A proline sits on a loop of 4-hydroxy-4-methyl-2-oxoglutarate aldolase from Pseudoalteromonas, at a site it shares with several isoleucines and a scattering of charged side chains. This enzyme, possibly just one domain of it, was the target for a 64-residue minibinder. Every structure and binding effect described here was predicted by computation, not measured.

Target sequence: MPVFTTPELYDEYGDTLQVMEHGLAHFGKSRYMKGQAVIIRCPEDNSLVGEFLRQPGDNKVLIVDAKGSKSFAFLGDNLTISAIKNRWSGIIINGCVRDVEILKTLPFCVMALGHVPRKTKKQGLGCVLSSISLLGAEVSESDWVYADENGVVISKTEI

Starting binder: FNAEEAIERMLEELQRMLEEAERNGHDSDYKDELKDMYVILFEMLKKVRKLNRKEGGDDDDDDQ

Predicted starting complex, target first:
């Protein structure tokens, strides 16, 4: 059983939490993630997604701002396996994924707007961000992300 | 009985063990070892599927 639920966290800490608006769906087998945020922006190019997921994740959460793209998939099964291998806690994508029939079997938490079969180009574009406004929530680098089937909350401190 | 089906069954069992470990609050080292085994078996499954289908051209793996 998960140690937390986001409704319980909100009821106890809500005055200090940011809450993401609805719009994300779960694609991985795991429906729970908890960890400090690493934030990247990806302009129709998932090179940075691959770069980060192939590095040690230290139980962090990768937040990918693909600017809400519905045209390209920024994650598929291979990078998800890399994320598991490298001990990432989960991933949140303001954009789409692919390989959903495989992702749903993998022991990893993947949240994204939807799915589309088209992959990005790989030209090394994108950047790391210190903060972002995503789905109505303000998220800064190293903020604590908690997610479950109810949604995502962001805290400045571990709770 | 073939290798593809055997590996799929092992992955299902590992998934069940991971879910049970989460419910029972097993430590992170135990869960991490299960995930390592999952990754190894999943990579083996991909190779077996490629051999069985004889299609798959080159990996389109890469970075997706």

The binder had two helices and an acidic tail. Its first helix touched the target's K29 and that proline, P107. Its second lay across the target's I81, I84, I102 and L106, with salt bridges around the edges, and its tail reached toward the target's N46, R54 and N78. Each variant was made from the best design so far, the template, and compared with it.

So here's the deal with the V39A variant: it was predicted to bind the target worse. V39, on the binder's second helix, had rested against the target's I81 and I84. Alanine is probably too short to cover those greasy side chains, although the variant gave no reliable pose in which to check. The template stayed as it was.

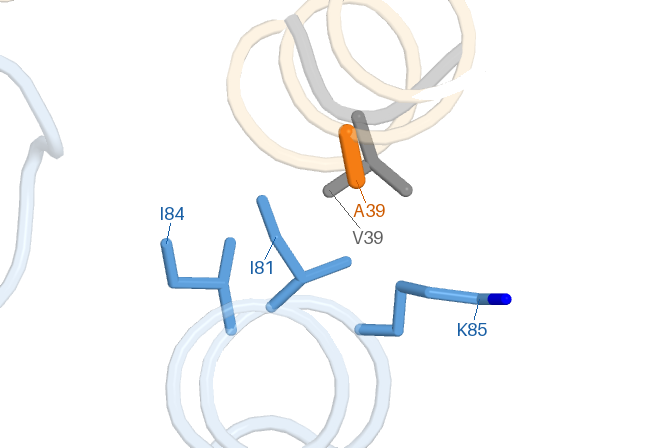
V39A beside the target's I81, I84 and K85, with the old side chain in gray, the new one in orange and target residues in blue. Here and below, any dashes link polar atoms that lie close in one sampled model; only those that persist from model to model count as bonds in the text.

The status of R23L/Q64M was that predicted affinity held at the template's level. R23, on the first helix, had only grazed the target's M1, and leucine found no lasting partner. At the tail's tip, methionine gave up glutamine's hydrogen bonds to the target's N46 and A73, but nestled against A73, L75, R98 and K119 and bonded through its backbone to G76 through L79. The losses and gains may have balanced, and neither change was kept.

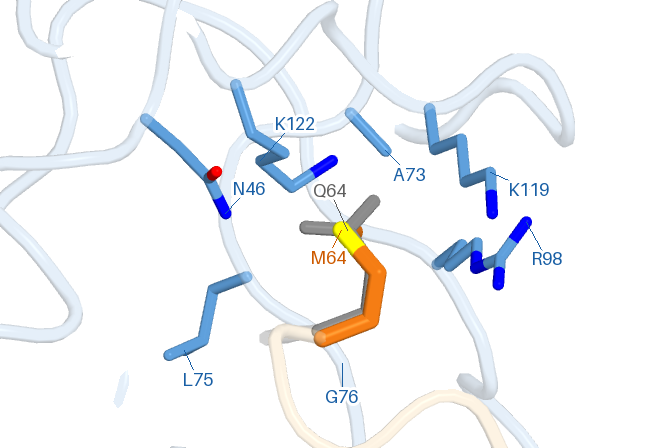
Q64M among target residues including N46, A73, L75, R98 and K119.

With Y38K in place, predicted binding was far weaker than for the template. Y38, on the second helix, had leaned on the target's P107 and hydrogen-bonded to the backbone of T105. Lysine offers a flexible, charged chain where there had been a flat ring, which likely suits a proline surface poorly. No trustworthy pose emerged, and the change was dropped.

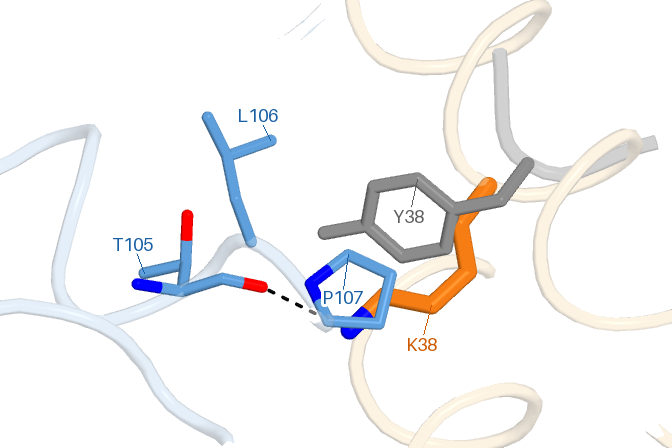
Y38K beside the target's T105, L106 and P107.

The D32E/K46I variant was predicted to bind worse. On the second helix, D32 had formed a salt bridge with the target's R87, while K46 had paired with D77 and hydrogen-bonded to N78. Glutamate keeps the charge with a longer reach, whereas isoleucine can make neither of lysine's polar bonds. The pose became uncertain, and the blame for this discarded pair could not be assigned to either change.

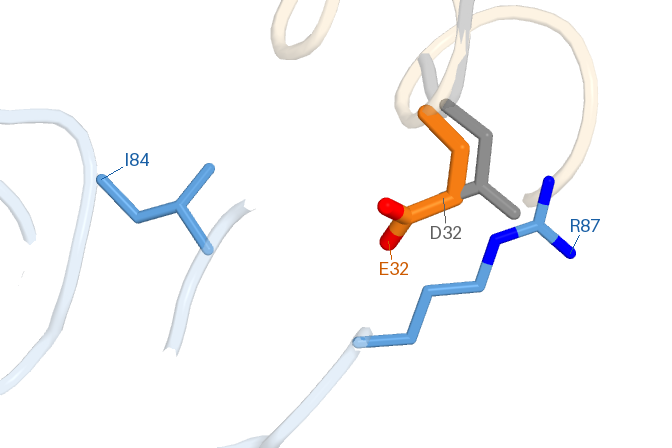
D32E near the target's I84 and R87.

For L18M/K46R, computed affinity was essentially unchanged. Methionine on the first helix touched the target's P107 as leucine had, and arginine preserved lysine's bonds to D77 and N78, as one might expect from like-for-like chemistry. Elsewhere, the binder's K35 moved from the target's I84 to P107, and the binder's D32 lost its backbone hydrogen bond to R87. The template stood.

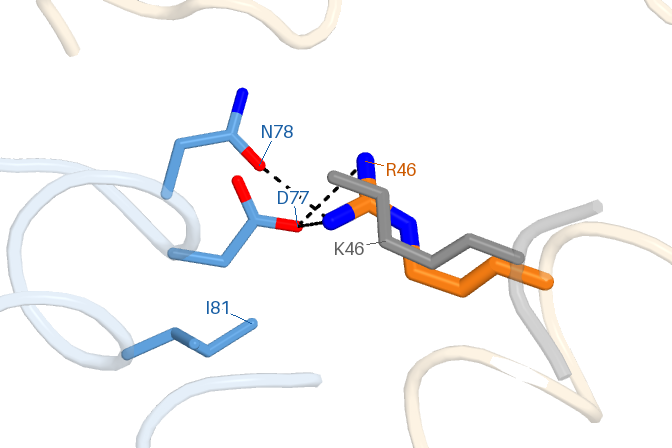
K46R with the target's D77, N78 and I81.

With Y38F in place, modelled binding was stronger than for the template. Removing the hydroxyl cost the hydrogen bond to the target's T105 backbone, but the ring stayed on P107 and now met L106 too. Taken with the lysine result, this suggests that the position wanted a nonpolar ring, perhaps one free to settle without a hydroxyl to satisfy. Y38F joined the template.

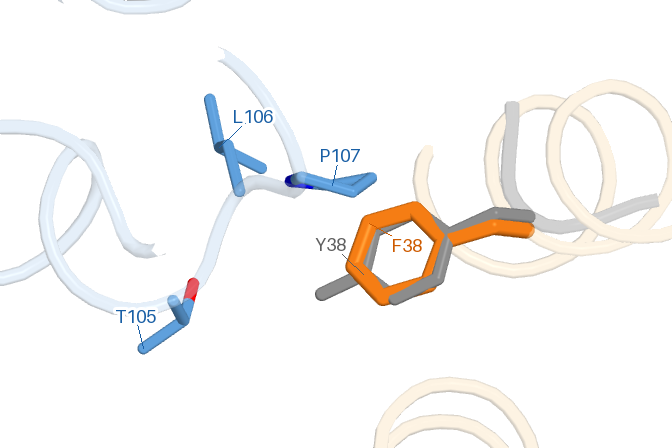
Y38F against the target's T105, L106 and P107.

The K35L/L45W variant was predicted to bind the target better. Both positions lie on the second helix. K35 had lain against the target's I84, while leucine contacted R87 and P107. L45 had lacked a steady partner, while the larger tryptophan reached the target's I102. More nonpolar contact, and one less positive charge near R87, could explain the gain, despite the loss of the salt bridge from the binder's E43 to the target's K85. Both changes were carried forward, with the credit shared.

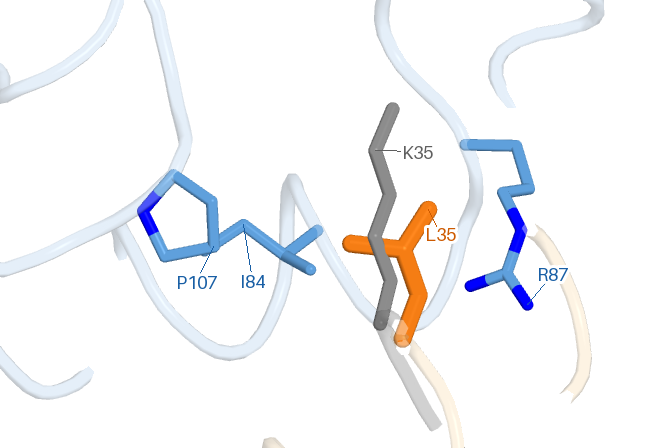
K35L beside the target's I84, R87 and P107.

Q64N left predicted affinity where the template had it. The shorter amide kept hydrogen bonds to the target's backbone at A73 and L79, but lost glutamine's contacts with N46, R98, K119 and K122. The binder's D61 and D62 also lost backbone bonds, to the target's N78 and R54. That so much could go at no clear cost hints that these tail contacts contributed little. The change was not adopted.

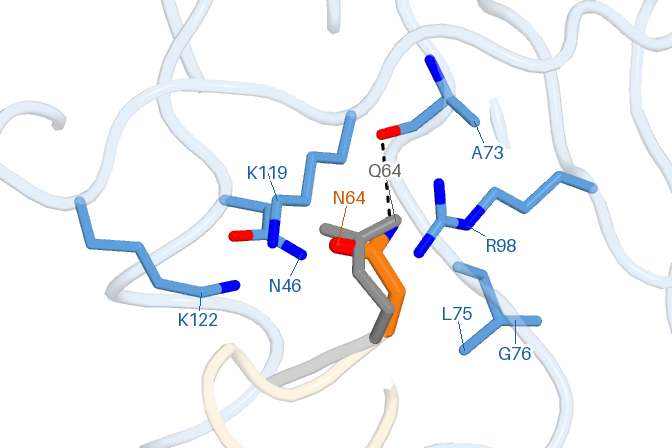
Q64N among target residues including N46, A73, R98, K119 and K122.

With L35M in place, binding was expected to be weaker than for the template. Leucine had touched the target's R87 and P107, while methionine touched I84 and P107. Both side chains are hydrophobic, so shape may be the difference, with compact, branched leucine fitting better than a longer, floppier chain. Leucine stayed.

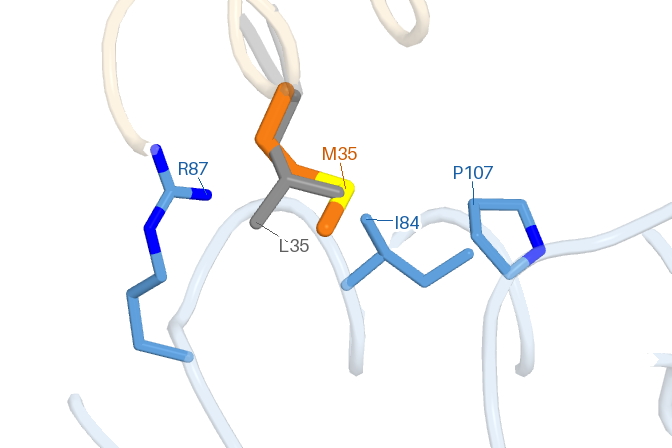
L35M with the target's I84, R87 and P107.

Here's how the D32G variant fared: it was predicted to bind about the same. Glycine gave up the salt bridge to the target's R87 but retained the backbone hydrogen bond. The charge at position 32 therefore seemed dispensable, perhaps because the binder's D36 could also pair with R87. This makes K46I the likelier culprit in the earlier D32E/K46I pair, though the longer glutamate could have caused trouble of its own. The template kept D32.

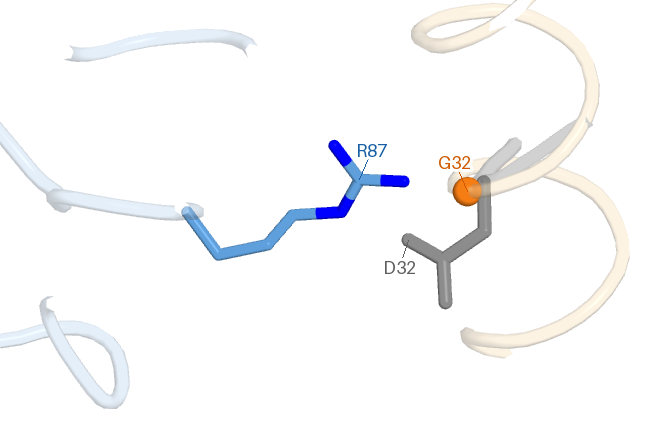
D32G next to the target's R87.

For L35M/D60N, computed affinity fell below the template's. Methionine again lost leucine's contact with the target's R87, this time keeping only P107, and the binder's W45 came away from I102. In the tail, N60 lacked the hydrogen bond that D60 had made to the target's N78. Since L35M had been unfavorable alone, it could account for the result without any help from D60N. Neither was kept.

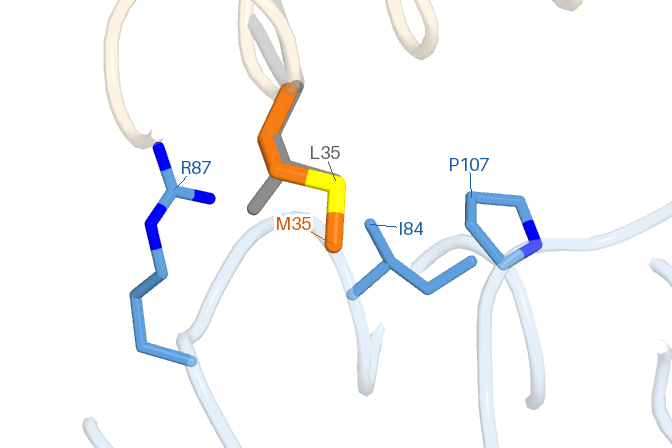
L35M near the target's I84, R87 and P107.

With E43Q in place, predicted binding was about the same as for the template. This second-helix glutamate had already lost its salt bridge to the target's K85 and merely brushed I81, as did glutamine. With no steady partner, its charge apparently mattered little, and the template was unchanged.

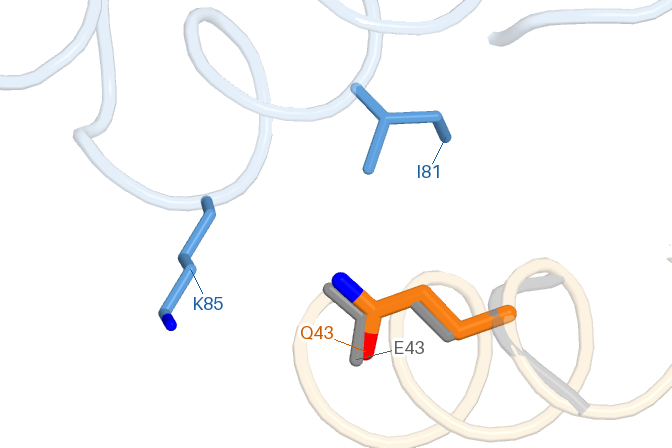
E43Q beside the target's I81 and K85.

The R23I variant was also predicted to bind about as well as the template. Isoleucine, like arginine, only skimmed the target's M1, and far away the binder's Q64 lost its hydrogen bond to N46. Position 23 seemed too peripheral for a greasy side chain to find much to cover, so R23 remained.

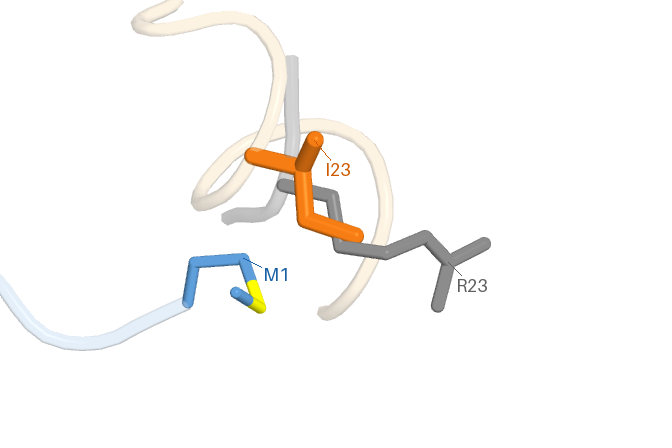
R23I near the target's M1.

The verdict on D62Y was that modelled affinity was retained. This tail position hydrogen-bonded to the target's R54 through its backbone, which tyrosine did just as aspartate had. The ring added no contact of its own, though the neighboring D61 came to rest on the target's K119. The change was set aside.

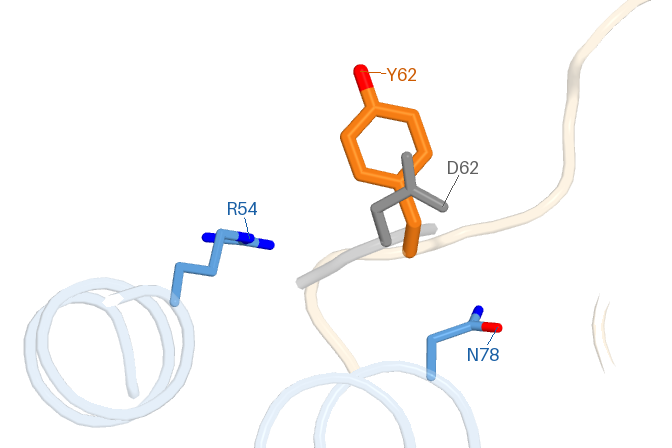
D62Y with the target's R54 and N78.

With Q15N in place, computed binding was stronger than for the template. On the first helix, asparagine kept glutamine's contact with the target's K29 and added a hydrogen bond to the backbone of T105, the partner lost with Y38F. The shorter side chain plausibly held its amide at the right distance, with less flexibility to give up on binding. Q15N entered the template.

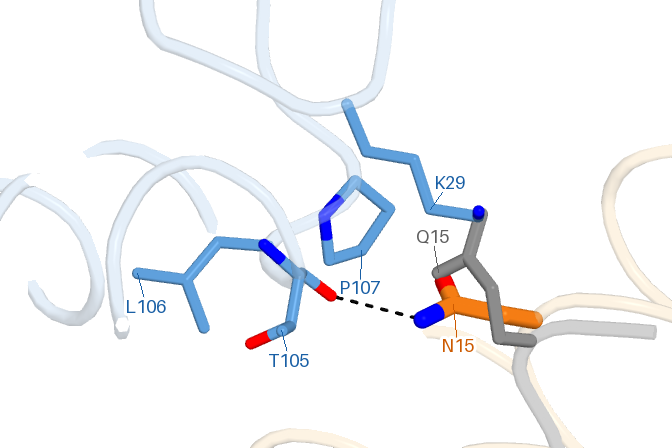
Q15N beside the target's K29, T105, L106 and P107.

Tried on this new template, the Q64N variant was predicted to bind about the same. Asparagine held on to the target's A73, N78, L79 and K122, but let go of N46, G76, R98 and K119. Salt bridges from the binder's D61 and D63, to the target's K119 and R54 respectively, also disappeared. The tail's contacts again looked negotiable, and Q64 stayed.

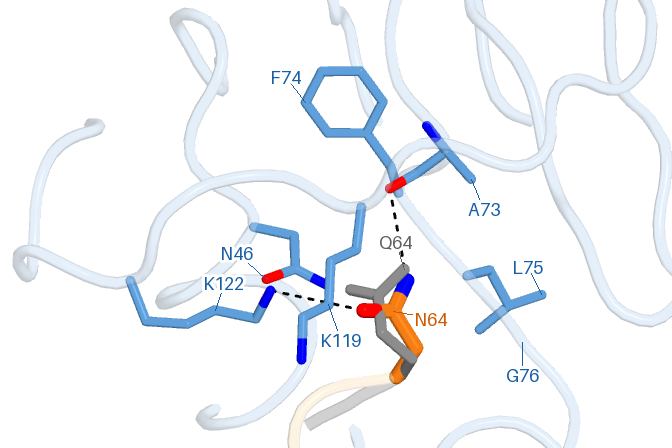
Q64N among target residues including N46, A73, G76, K119 and K122.

For L14T/D61L, predicted affinity matched the template's. Position 14, on the first helix, had no regular contact with the target as either leucine or threonine. In the tail, leucine lost D61's backbone bond to the target's N78 and its salt bridge to K119. The binder's D62 picked up a salt bridge to the target's R98, which may have compensated. Neither change was taken up.

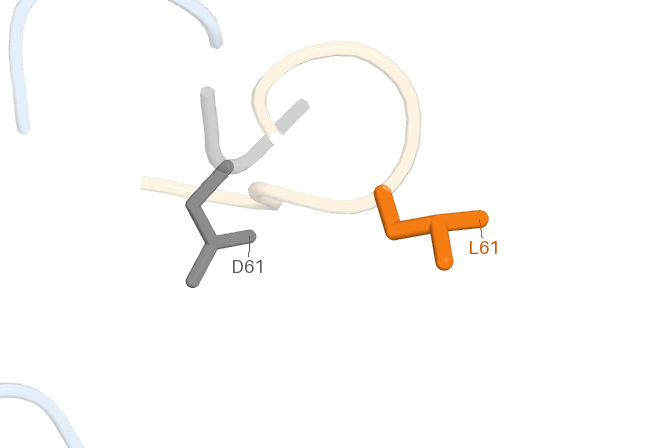
D61L, with the old binder laid onto the new pose and no target residue close enough to draw.

With E19D in place, modelled binding was about level with the template's. Aspartate on the first helix preserved glutamate's salt bridge to the target's K29, presumably because a flexible lysine can meet an acid of either length. The template kept E19.

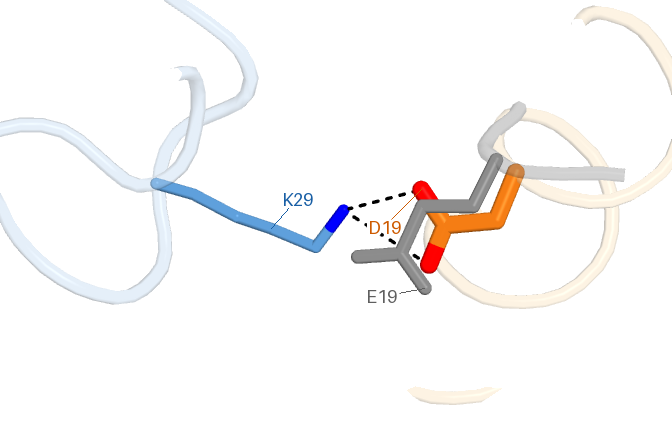
E19D with the target's K29.

The D61L/Q64N variant was predicted to bind much as the template did. L61 again lost aspartate's links to the target's N78 and K119. N64 kept the hydrogen bonds to the target's backbone and to K122, while shedding glutamine's contacts with N46, R98 and K119. The binder's E22 gained contact with the target's M1, including a backbone hydrogen bond, but the exchange brought no clear advantage and the pair was not kept.

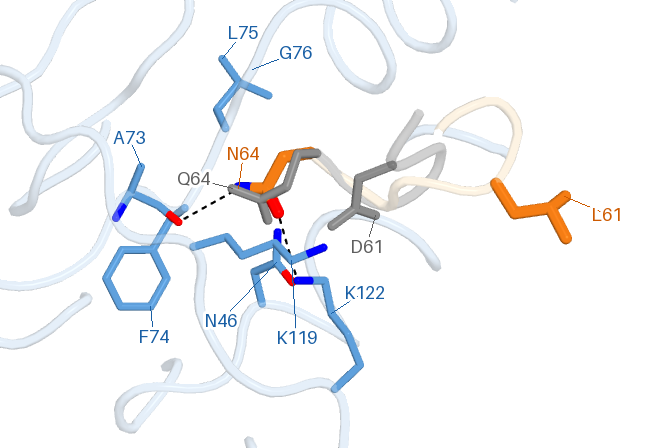
D61L/Q64N with target residues including N46, A73, G76, K119 and K122.

The best design overall carried Q15N/K35L/Y38F/L45W. It was predicted to bind far better than the starting binder, with a confidently modelled interface.

Final binder: FNAEEAIERMLEELNRMLEEAERNGHDSDYKDELLDMFVILFEMWKKVRKLNRKEGGDDDDDDQ

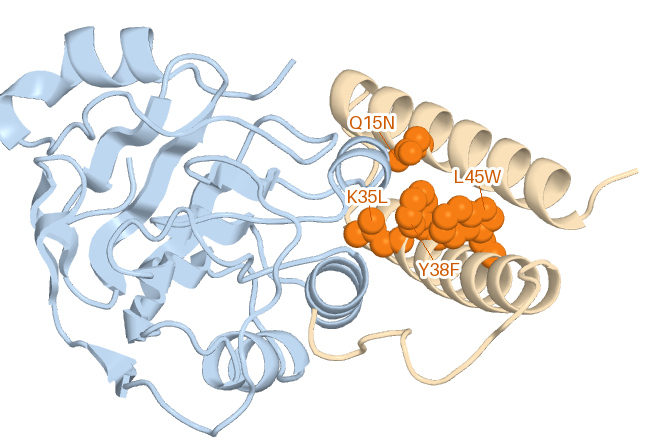
The whole final complex, with the target in pale blue, the binder in pale orange and side chains that differ from the start as orange spheres.

What the predictions favored for this target was, above all, a well-fitted nonpolar face on the binder's second helix. They preferred phenylalanine at 38 against the target's L106 and P107, leucine at 35 between I84, R87 and P107, and valine over alanine at 39 beside I84. The binder's F42, never varied, lay against the target's I81, I102 and L106. Tryptophan at 45 extended the face to I102, though its benefit was never separated from that of K35L.

Around that face, the predictions favored asparagine at binder position 15, within reach of the target's T105 backbone. A positive side chain at 46, opposite the target's D77, looked prudent, and an acid of either length served at 19, opposite K29. Positions 23 and 43, the charge at 32 and most of the tail side chains tested offered latitude but no predicted gain. The changes to avoid were lysine at 38 most of all, then alanine at 39, methionine at 35 and the D32E/K46I pair.